# Changing a minibinder against an NYN domain-containing protein

The target, an NYN domain-containing protein from Actinomycetota (possibly one domain of it): MPRRPARRAATPASQPPDASTQRTVLVDAENVRRSIWPNIPGDELVALSEDWAREHEVDVVVVFEREGETADEWLIREAARFSPYWLVTSDRELRELAGRGAERVIGGGSFARELLKRR

The starting binder, 64 residues long: SEVEYQMYRIGTDNFGLDPEEVLSKEARELFYEYVRENGFDLGDEEELHNAISEFIEEELFERQ

The two are predicted to dock like this:
């Protein structure tokens, strides 16, 4: 089930929002959780990713397959809407198709290991 | 072999690599060197999986 970030809309009272916290990290959930054995449970991946994002002052979207659409399909279509964004996946085709516009692409295993250091 | 089977499966499933890339003589030689350098026990299922995943990501895939 895909997670959509709850992003507070800026209320413009003549000033723009602070751009220093605008990076969004888009996570290919199945790729990341399966990049390490034992696999990371999906709920734990979400919790760890959200804790990591809070610590690094970024937004995170952990993308799972949803009814009728794979995470890959969603990311290929939607990633550009989050610019500037980082993409987390090791899948070569997804990195090529959804990572082309990314500011940075992070491997699924690298991210999984980073998350698990915090436990 | 079980090692080569798992290299094939992980490389194609998790990384989207062609079997020829993962199972080439060069890739296999580099993998066993990586195992020696890091001391993985390939008879242990967890260590085998993680050695292969780390090797592909850090030494084979990310070097592109």
């Amino acid at each position: 089930m895909p997670r959509r970030p709850a992003r507070r809309a800026a209320t413009p009272a003549s000033q723009p929002p602070d751009a220093s916290t605008q990076r969004t990290v888009l996570v290919d959930a199945e790729n990341v959780r399966r990049s390490i054995w034992p696999n990371i449970p999906g709920d734990e991946l979400v919790a760890l990713s959200e804790d990591w994002a809070r610590e690094h002052e970024v937004d995170v979207v952990v993308v799972f397959e949803r009814e009728g659409e794979t995470a890959d399909e969603w990311l290929i279509r939607e990633a550009a809407r989050f610019s500037p964004y980082w993409l987390v996946t090791s899948d070569r085709e997804l990195r090529e198709l959804a990572g082309r516009g990314a500011e940075r692409v992070i491997g699924g295993g690298s991210f999984a290991r980073e998350l698990l250091k915090r436990r | 072999s079980e090692v080569e089977y798992q290299m094939y499966r992980i490389g194609t499933d998790n990384f989207g690599l062609d079997p020829e890339e993962v199972l080439s003589k060069e890739a296999r030689e580099l993998f066993y060197e990586y195992v020696r350098e890091n001391g993985f026990d390939l008879g242990d299922e967890e260590e085998l999986h993680n050695a292969i995943s780390e090797f592909i990501e850090e030494e084979l895939f990310e070097r592109q």

The site on the target includes a stretch from Asn31 to Asn39, with Trp37 in a loop, and an arginine-rich region made of Ser90 to Arg95 and Gly107 to Arg113. The binder meets it mainly with its fourth helix, the end of its first helix and its tail.

All structures here are computed, as is every verdict on whether binding rises, falls or holds. Each mutant is made from the current lead, the best design so far, and compared with it. Changed residues always belong to the binder.

## Glu57Arg

Glu57 lies against the target's Gly107, Gly109 and Ser110, hydrogen-bonds to Ser110 and forms a salt bridge with Arg113. Does Glu57Arg make the binder stickier in the model?

Prediction: No, far less sticky. The mutant has no reliable pose. Arginine probably repels Arg113 and cannot accept the hydrogen bonds that glutamate does.

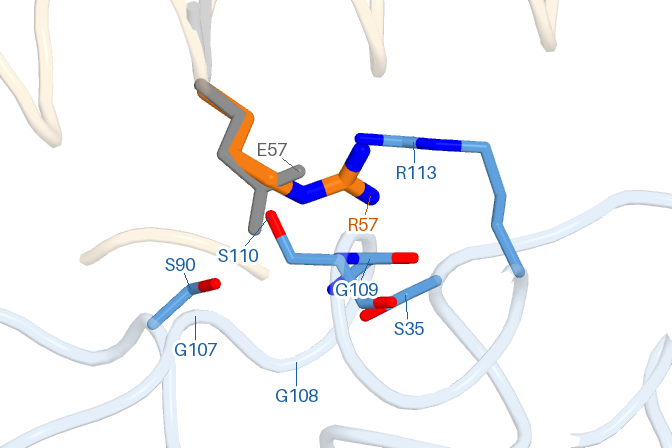
Glu57Arg overlaid on the earlier pose near target Ser110 and Arg113, with the old side chain gray, the new one orange and target residues blue. In every panel, a dashed line is a polar contact in that particular model; the text counts only contacts that most of the models share.

## Glu21Trp

Glu21, in the second helix, forms a salt bridge with the target's Arg92. Is Glu21Trp likely to make the binder stickier?

Prediction: No, likely less sticky. Its placement becomes uncertain. Tryptophan can stack on arginine, but that apparently does not replace the charge pairing.

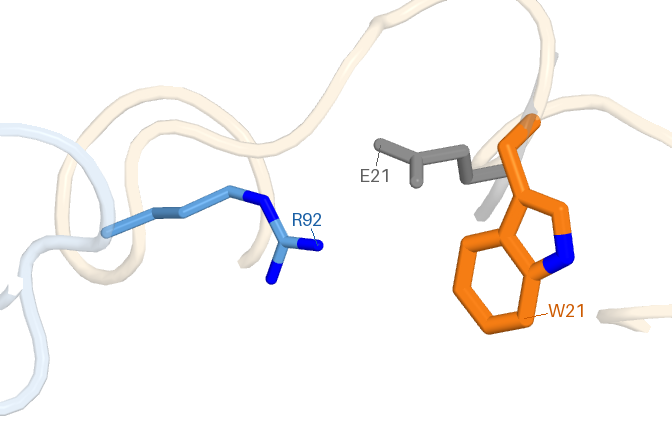
Glu21Trp with target Arg92.

## Phe15Leu and Glu46Gly

Phe15 ends the first helix, resting on the target's Ser90 and sharing a backbone hydrogen bond with Arg92. Glu46, in the fourth helix, touches target Trp37 and Pro38. Are Phe15Leu and Glu46Gly together expected to favour binding or disfavour it?

Prediction: They strongly disfavour it. No dependable pose emerges. Leucine offers less surface and glycine can loosen a helix, so either could be responsible.

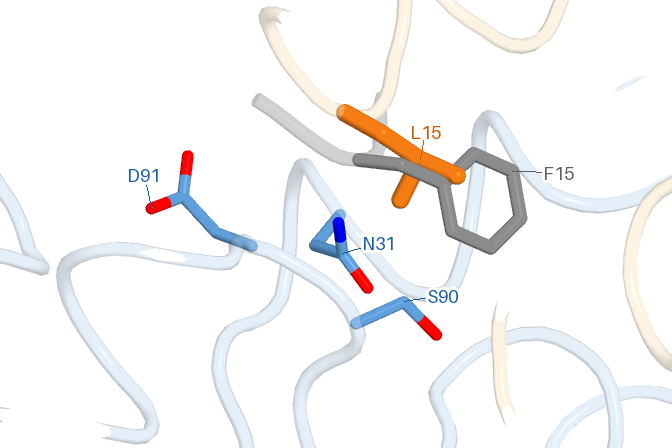
Phe15Leu with target Asn31, Ser90 and Asp91.

## Glu45Phe

Glu45, in the fourth helix, only grazes the target's Trp37. Does Glu45Phe make the modelled binder stickier?

Prediction: Yes, stickier. Phe45 packs against Trp37, and the meeting of two aromatic rings seems to outweigh a lost salt bridge between binder Glu62 and target Arg95. This mutant becomes the current lead.

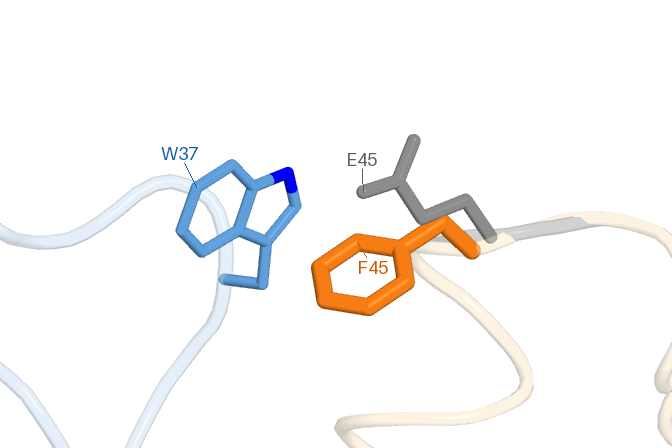
Glu45Phe with target Trp37.

## Asn50Glu

Asn50, in the fourth helix, hydrogen-bonds to the backbone of the target's Trp37. Is Asn50Glu likely to make the binder stickier?

Prediction: No, likely much less sticky. The model cannot place it with confidence. Glutamate is longer, charged and unable to donate a hydrogen bond, so it probably cannot stand in for the amide.

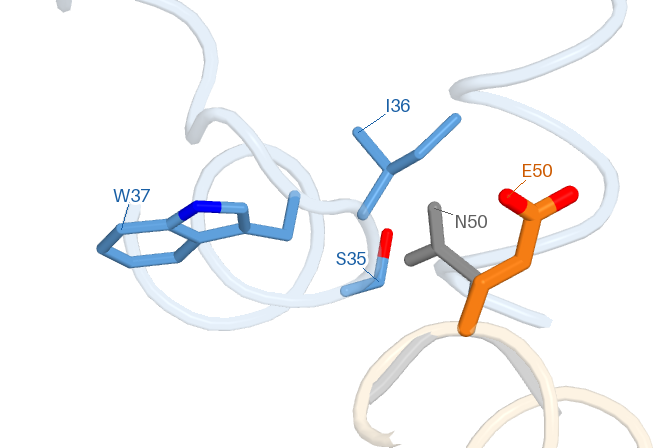
Asn50Glu overlaid on the earlier pose near target Ser35, Ile36 and Trp37.

## Gly16Val and Phe61Leu

Gly16, in the loop after the first helix, brushes the target's Asp91 and Arg92. Phe61, in the tail, rests on target Arg95. Are Gly16Val and Phe61Leu expected to favour binding or disfavour it?

Prediction: They disfavour it heavily, leaving no convincing pose. Valine may strain the turn and leucine may cover the arginine poorly, but their effects cannot be separated.

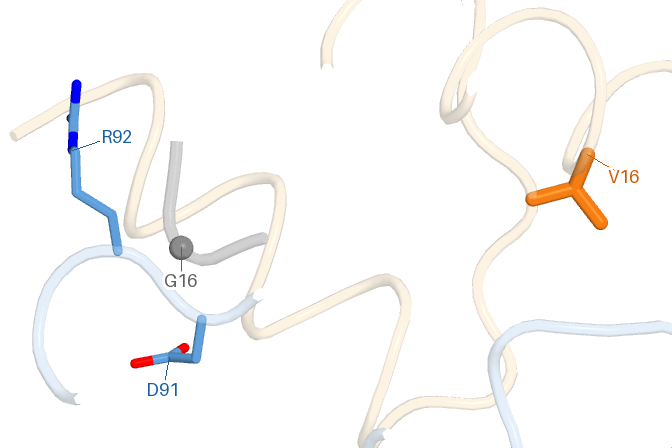
Gly16Val overlaid on the earlier pose near target Asp91 and Arg92.

## Phe15Tyr and Phe45Ile

Phe15 sits against the target's Ser90 and bonds to the Arg92 backbone, while Phe45 lies on target Trp37. Do Phe15Tyr and Phe45Ile make the binder stickier in the model?

Prediction: No, far less sticky. The pose is unreliable. The added hydroxyl may crowd position 15, or position 45 may need its ring, or both.

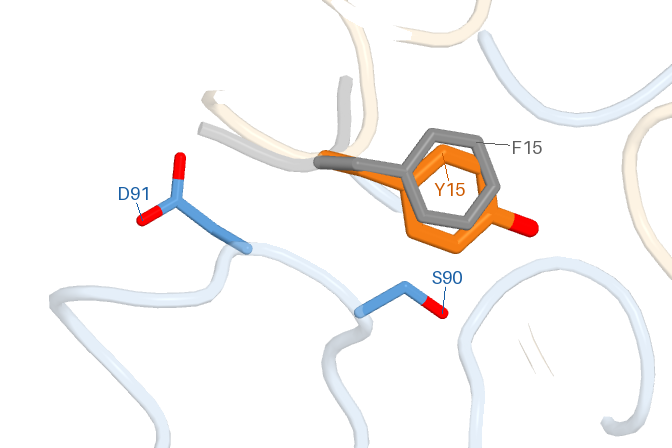
Phe15Tyr with target Ser90 and Asp91.

## Gly16Pro

Gly16 makes only glancing contact with the target's Asp91 and Arg92. Is Gly16Pro likely to make the binder stickier?

Prediction: No, likely much less sticky, with no trustworthy pose. Such light contacts do not explain the loss. The turn may need a backbone shape that glycine allows and both proline and valine resist.

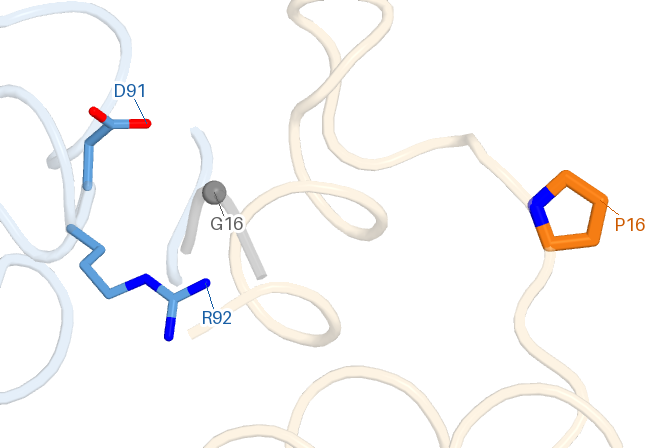
Gly16Pro overlaid on the earlier pose near target Asp91 and Arg92.

## Glu54Val

Glu54, in the fourth helix, just reaches the target's Arg113. Is Glu54Val expected to favour binding or disfavour it?

Prediction: It strongly disfavours it. No clear pose remains, which is surprising for so faint a contact. Branched valine may weaken the helix, and it offers the arginine no polar partner.

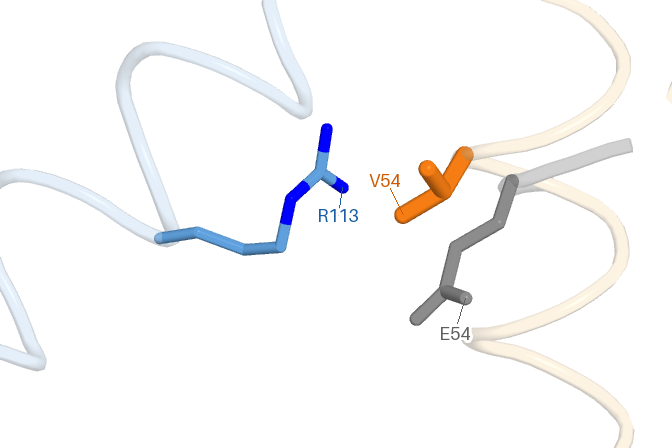
Glu54Val with target Arg113.

## Asn50Leu and Glu57Ser

Asn50 bonds to the backbone of the target's Trp37. Glu57 touches target Gly109, hydrogen-bonds to Ser110 and pairs with Arg113. Do Asn50Leu and Glu57Ser make the modelled binder stickier?

Prediction: No, far less sticky. The binder has no settled placement. Leucine's side chain cannot hydrogen-bond, and serine is short and uncharged, so two anchors are probably weakened at once.

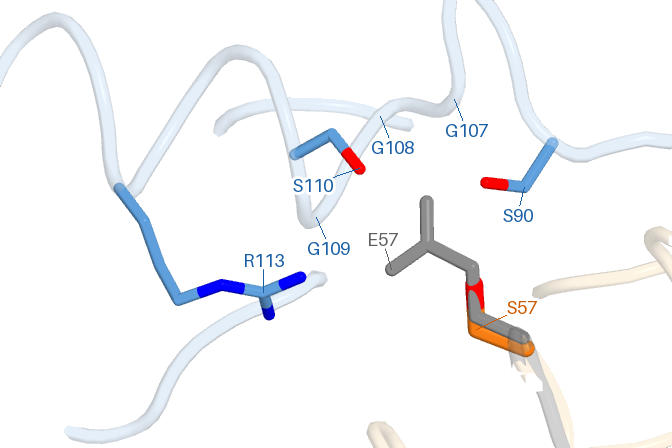
Glu57Ser overlaid on the earlier pose near target Gly109, Ser110 and Arg113.

## Asn50Leu

Here the change at Asn50, the partner of the target's Trp37 backbone, comes alone. Is Asn50Leu likely to make the binder stickier?

Prediction: No, likely much less sticky. The pose is again uncertain, so this change is damaging even without Glu57Ser. Leucine is close to asparagine in size, which suggests, along with the glutamate result, that the amide itself matters.

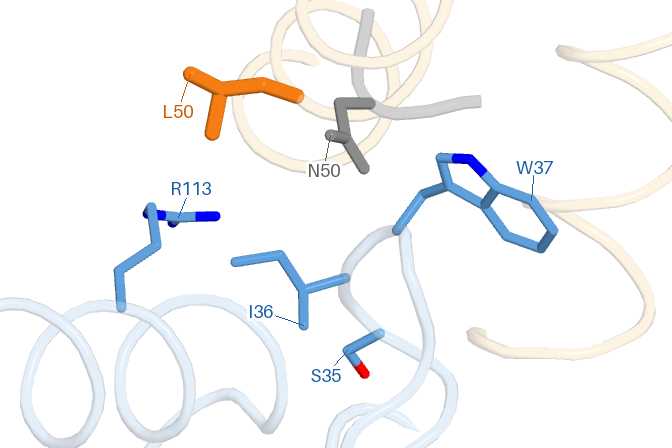
Asn50Leu with target Ser35, Ile36, Trp37 and Arg113.

## Glu54Trp

In the current lead, Glu54 still barely meets the target's Arg113. Is Glu54Trp expected to favour binding or disfavour it?

Prediction: It disfavours it, though less than valine does. Trp54 packs against Arg113, yet the added contact brings no benefit. Both mutants suggest that this position prefers a polar side chain.

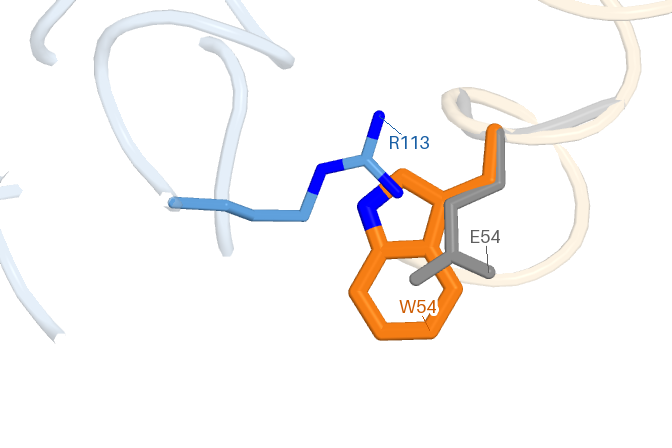
Glu54Trp with target Arg113.

## His49Tyr

His49, in the fourth helix, nestles against the target's Ile36 and Trp37. Does His49Tyr make the binder stickier in the model?

Prediction: Yes, far stickier. Tyr49 keeps both contacts and adds a hydrogen bond to the backbone of target Arg34, probably because its hydroxyl reaches farther than histidine can.

The rest of the helix adjusts too. Asn50 packs against target Trp37, Ser53 bonds to the target's Ser35 backbone, and Glu57 trades its bond to the side chain of target Ser110 for one to Ser90. This mutant, carrying Phe45 and Tyr49, is now the current lead.

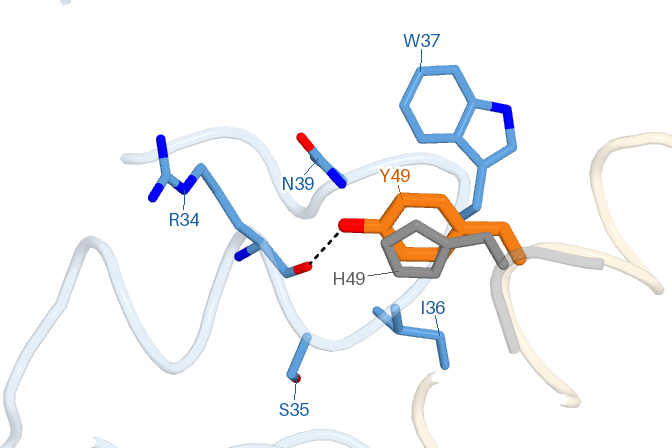
His49Tyr with target Arg34, Ile36 and Trp37.

## Leu17Phe and Phe61Tyr

Leu17, in the loop after the first helix, skims the target's Arg92, and Phe61 lies against Arg92 and Arg95. Are Leu17Phe and Phe61Tyr likely to make the binder stickier?

Prediction: No, likely much less sticky. Phe17 packs against target Arg92, Tyr61 touches Ser90 and Arg95 and bonds to the Ser90 backbone, and binder Glu54 settles against Arg113. However, three salt bridges vanish: binder Glu21 to target Arg92, and binder Glu57 and Glu58 to target Arg113. That loss probably outweighs the gains, though neither change can be singled out.

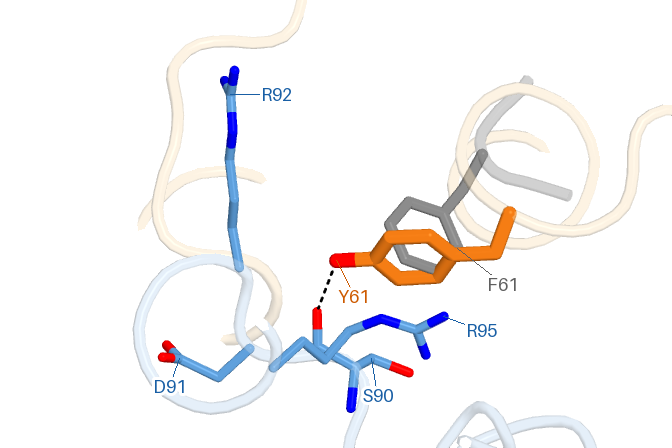
Phe61Tyr near target Ser90, Arg92 and Arg95, with the old binder overlaid on the new pose.

## Glu57Tyr

Glu57 now hydrogen-bonds to the target's Ser90 and the backbone of Gly108, Gly109 and Ser110, and also pairs with Arg113. Is Glu57Tyr expected to favour binding or disfavour it?

Prediction: It strongly disfavours it. Tyr57 finds no lasting contact, the binder shifts, and its Glu58 loses the salt bridge to target Arg113. As the arginine and serine mutants also suggest, this spot seems suited to a carboxylate, which can accept several hydrogen bonds at once.

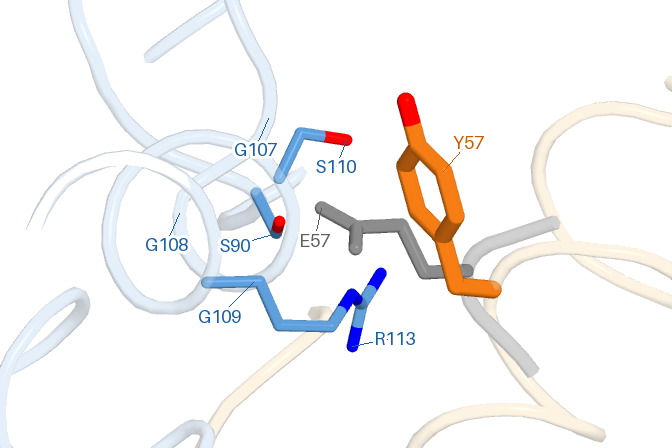
Glu57Tyr with target Ser90, Gly107 to Ser110, and Arg113.

## Glu46Lys

Glu46 leans on the target's Trp37. Does Glu46Lys make the modelled binder stickier?

Prediction: No, about equally sticky. Lys46 touches target Trp37 and Pro38, and binder Phe61 gains contact with Ser90. The side chain's carbon stem probably matters more here than its charge. The current lead keeps Glu46.

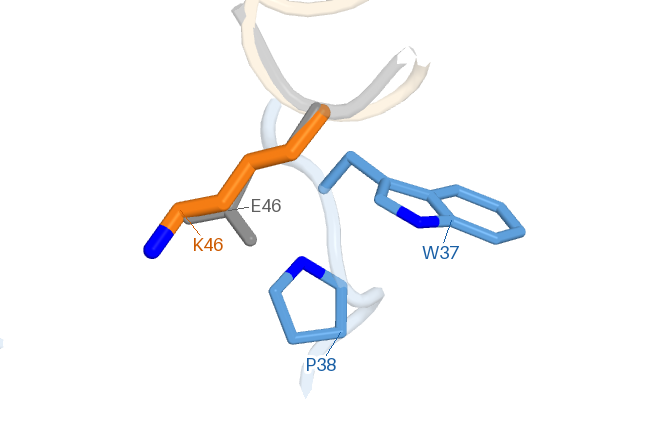
Glu46Lys with target Trp37 and Pro38.

## Phe45Leu

Phe45 packs against the target's Trp37. Is Phe45Leu likely to make the binder stickier?

Prediction: No, likely much less sticky. Leu45 makes no persistent contact with the target. Being hydrophobic is apparently not enough, and the position seems to need the reach and flat face of a ring, consistent with the earlier mutant containing Ile45.

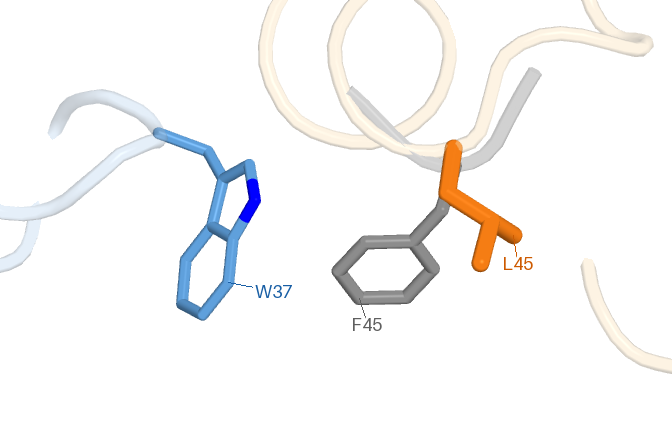
Phe45Leu with target Trp37.

## Glu54Asn

Glu54 sits at the edge of contact with the target's Arg113. Is Glu54Asn expected to favour binding or disfavour it?

Prediction: Neither, it seems. Asn54 hydrogen-bonds to Arg113. Set beside valine and tryptophan, this suggests that polarity is useful here and negative charge is optional. The current lead keeps Glu54.

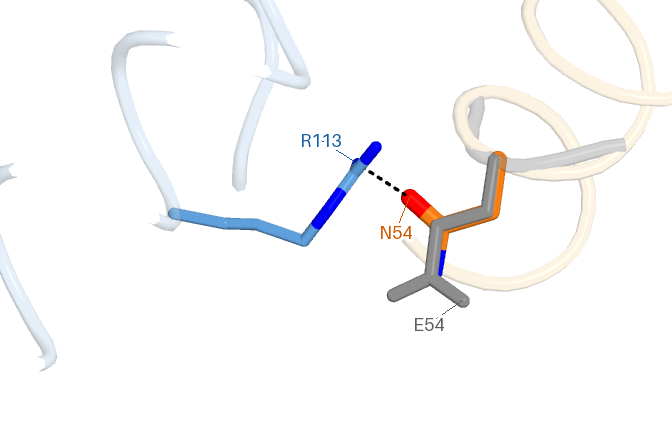
Glu54Asn with target Arg113.

## Asp18Lys and Ser53Asn

Asp18, in a loop, has no consistent contact with the target. Ser53, in the fourth helix, hydrogen-bonds to the backbone of target Ser35. Do Asp18Lys and Ser53Asn make the binder stickier in the model?

Prediction: Yes, stickier. Asn53 keeps the bond and also packs against Ser35, while Lys18 grazes target Arg92. The backbone of binder Gly16 gains a hydrogen bond to Arg92, and Glu57 regains its bond to the side chain of target Ser110. A snugger fit at 53 or a resettled loop could explain the gain, so neither change gets sole credit. Both are carried forward.

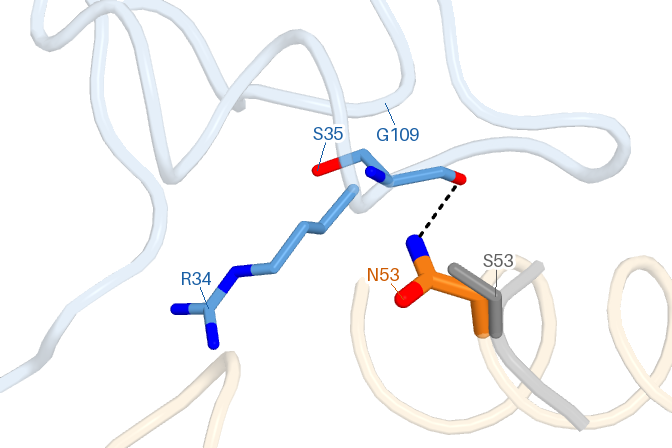
Ser53Asn with target Arg34, Ser35 and Gly109.

## The final design

The best design overall combines Asp18Lys, Glu45Phe, His49Tyr and Ser53Asn. It is predicted to bind far better than the starting binder, and its interface is modelled with confidence.

Its sequence: SEVEYQMYRIGTDNFGLKPEEVLSKEARELFYEYVRENGFDLGDFEELYNAINEFIEEELFERQ

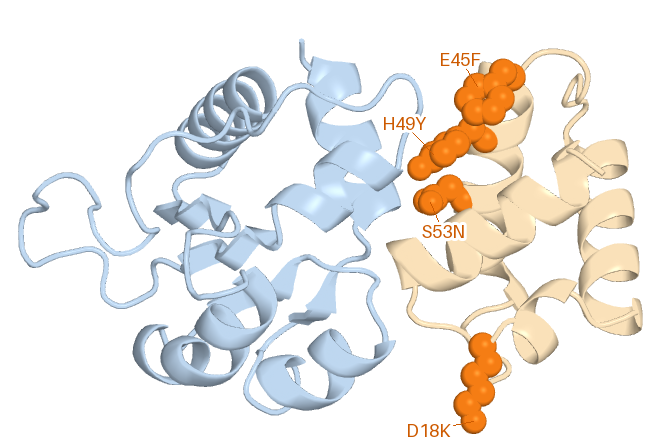
The final complex, with the target pale blue, the binder pale orange and the changed side chains as orange spheres.

## What this target wants from a binder

Around the target's Trp37, the predictions favour aromatic packing combined with hydrogen bonds to exposed backbone. That means phenylalanine at binder position 45, tyrosine at 49 and asparagine at 50. Asparagine also fits at 53, though it was only tested together with Lys18. Position 46 accepts a long side chain of either charge.

Across the arginine-rich region, they favour glutamate at 57 for the target's Gly107 to Ser110 segment, glutamates at 21 and 58 to pair with target Arg92 and Arg113, and a polar residue at 54. Binder Asn14, Phe15 and Gly16 supply bonds to target Asn31, Arg34 and Arg92, while Phe61 covers Arg92 and Arg95. Both of these phenylalanines seem worth keeping, although they were changed only alongside other residues.

The predictions argue against replacing Gly16, Asn50 or Glu57, against an aliphatic side chain at 45 or a hydrophobic one at 54, and against gaining packing at the cost of several salt bridges to the target's arginines.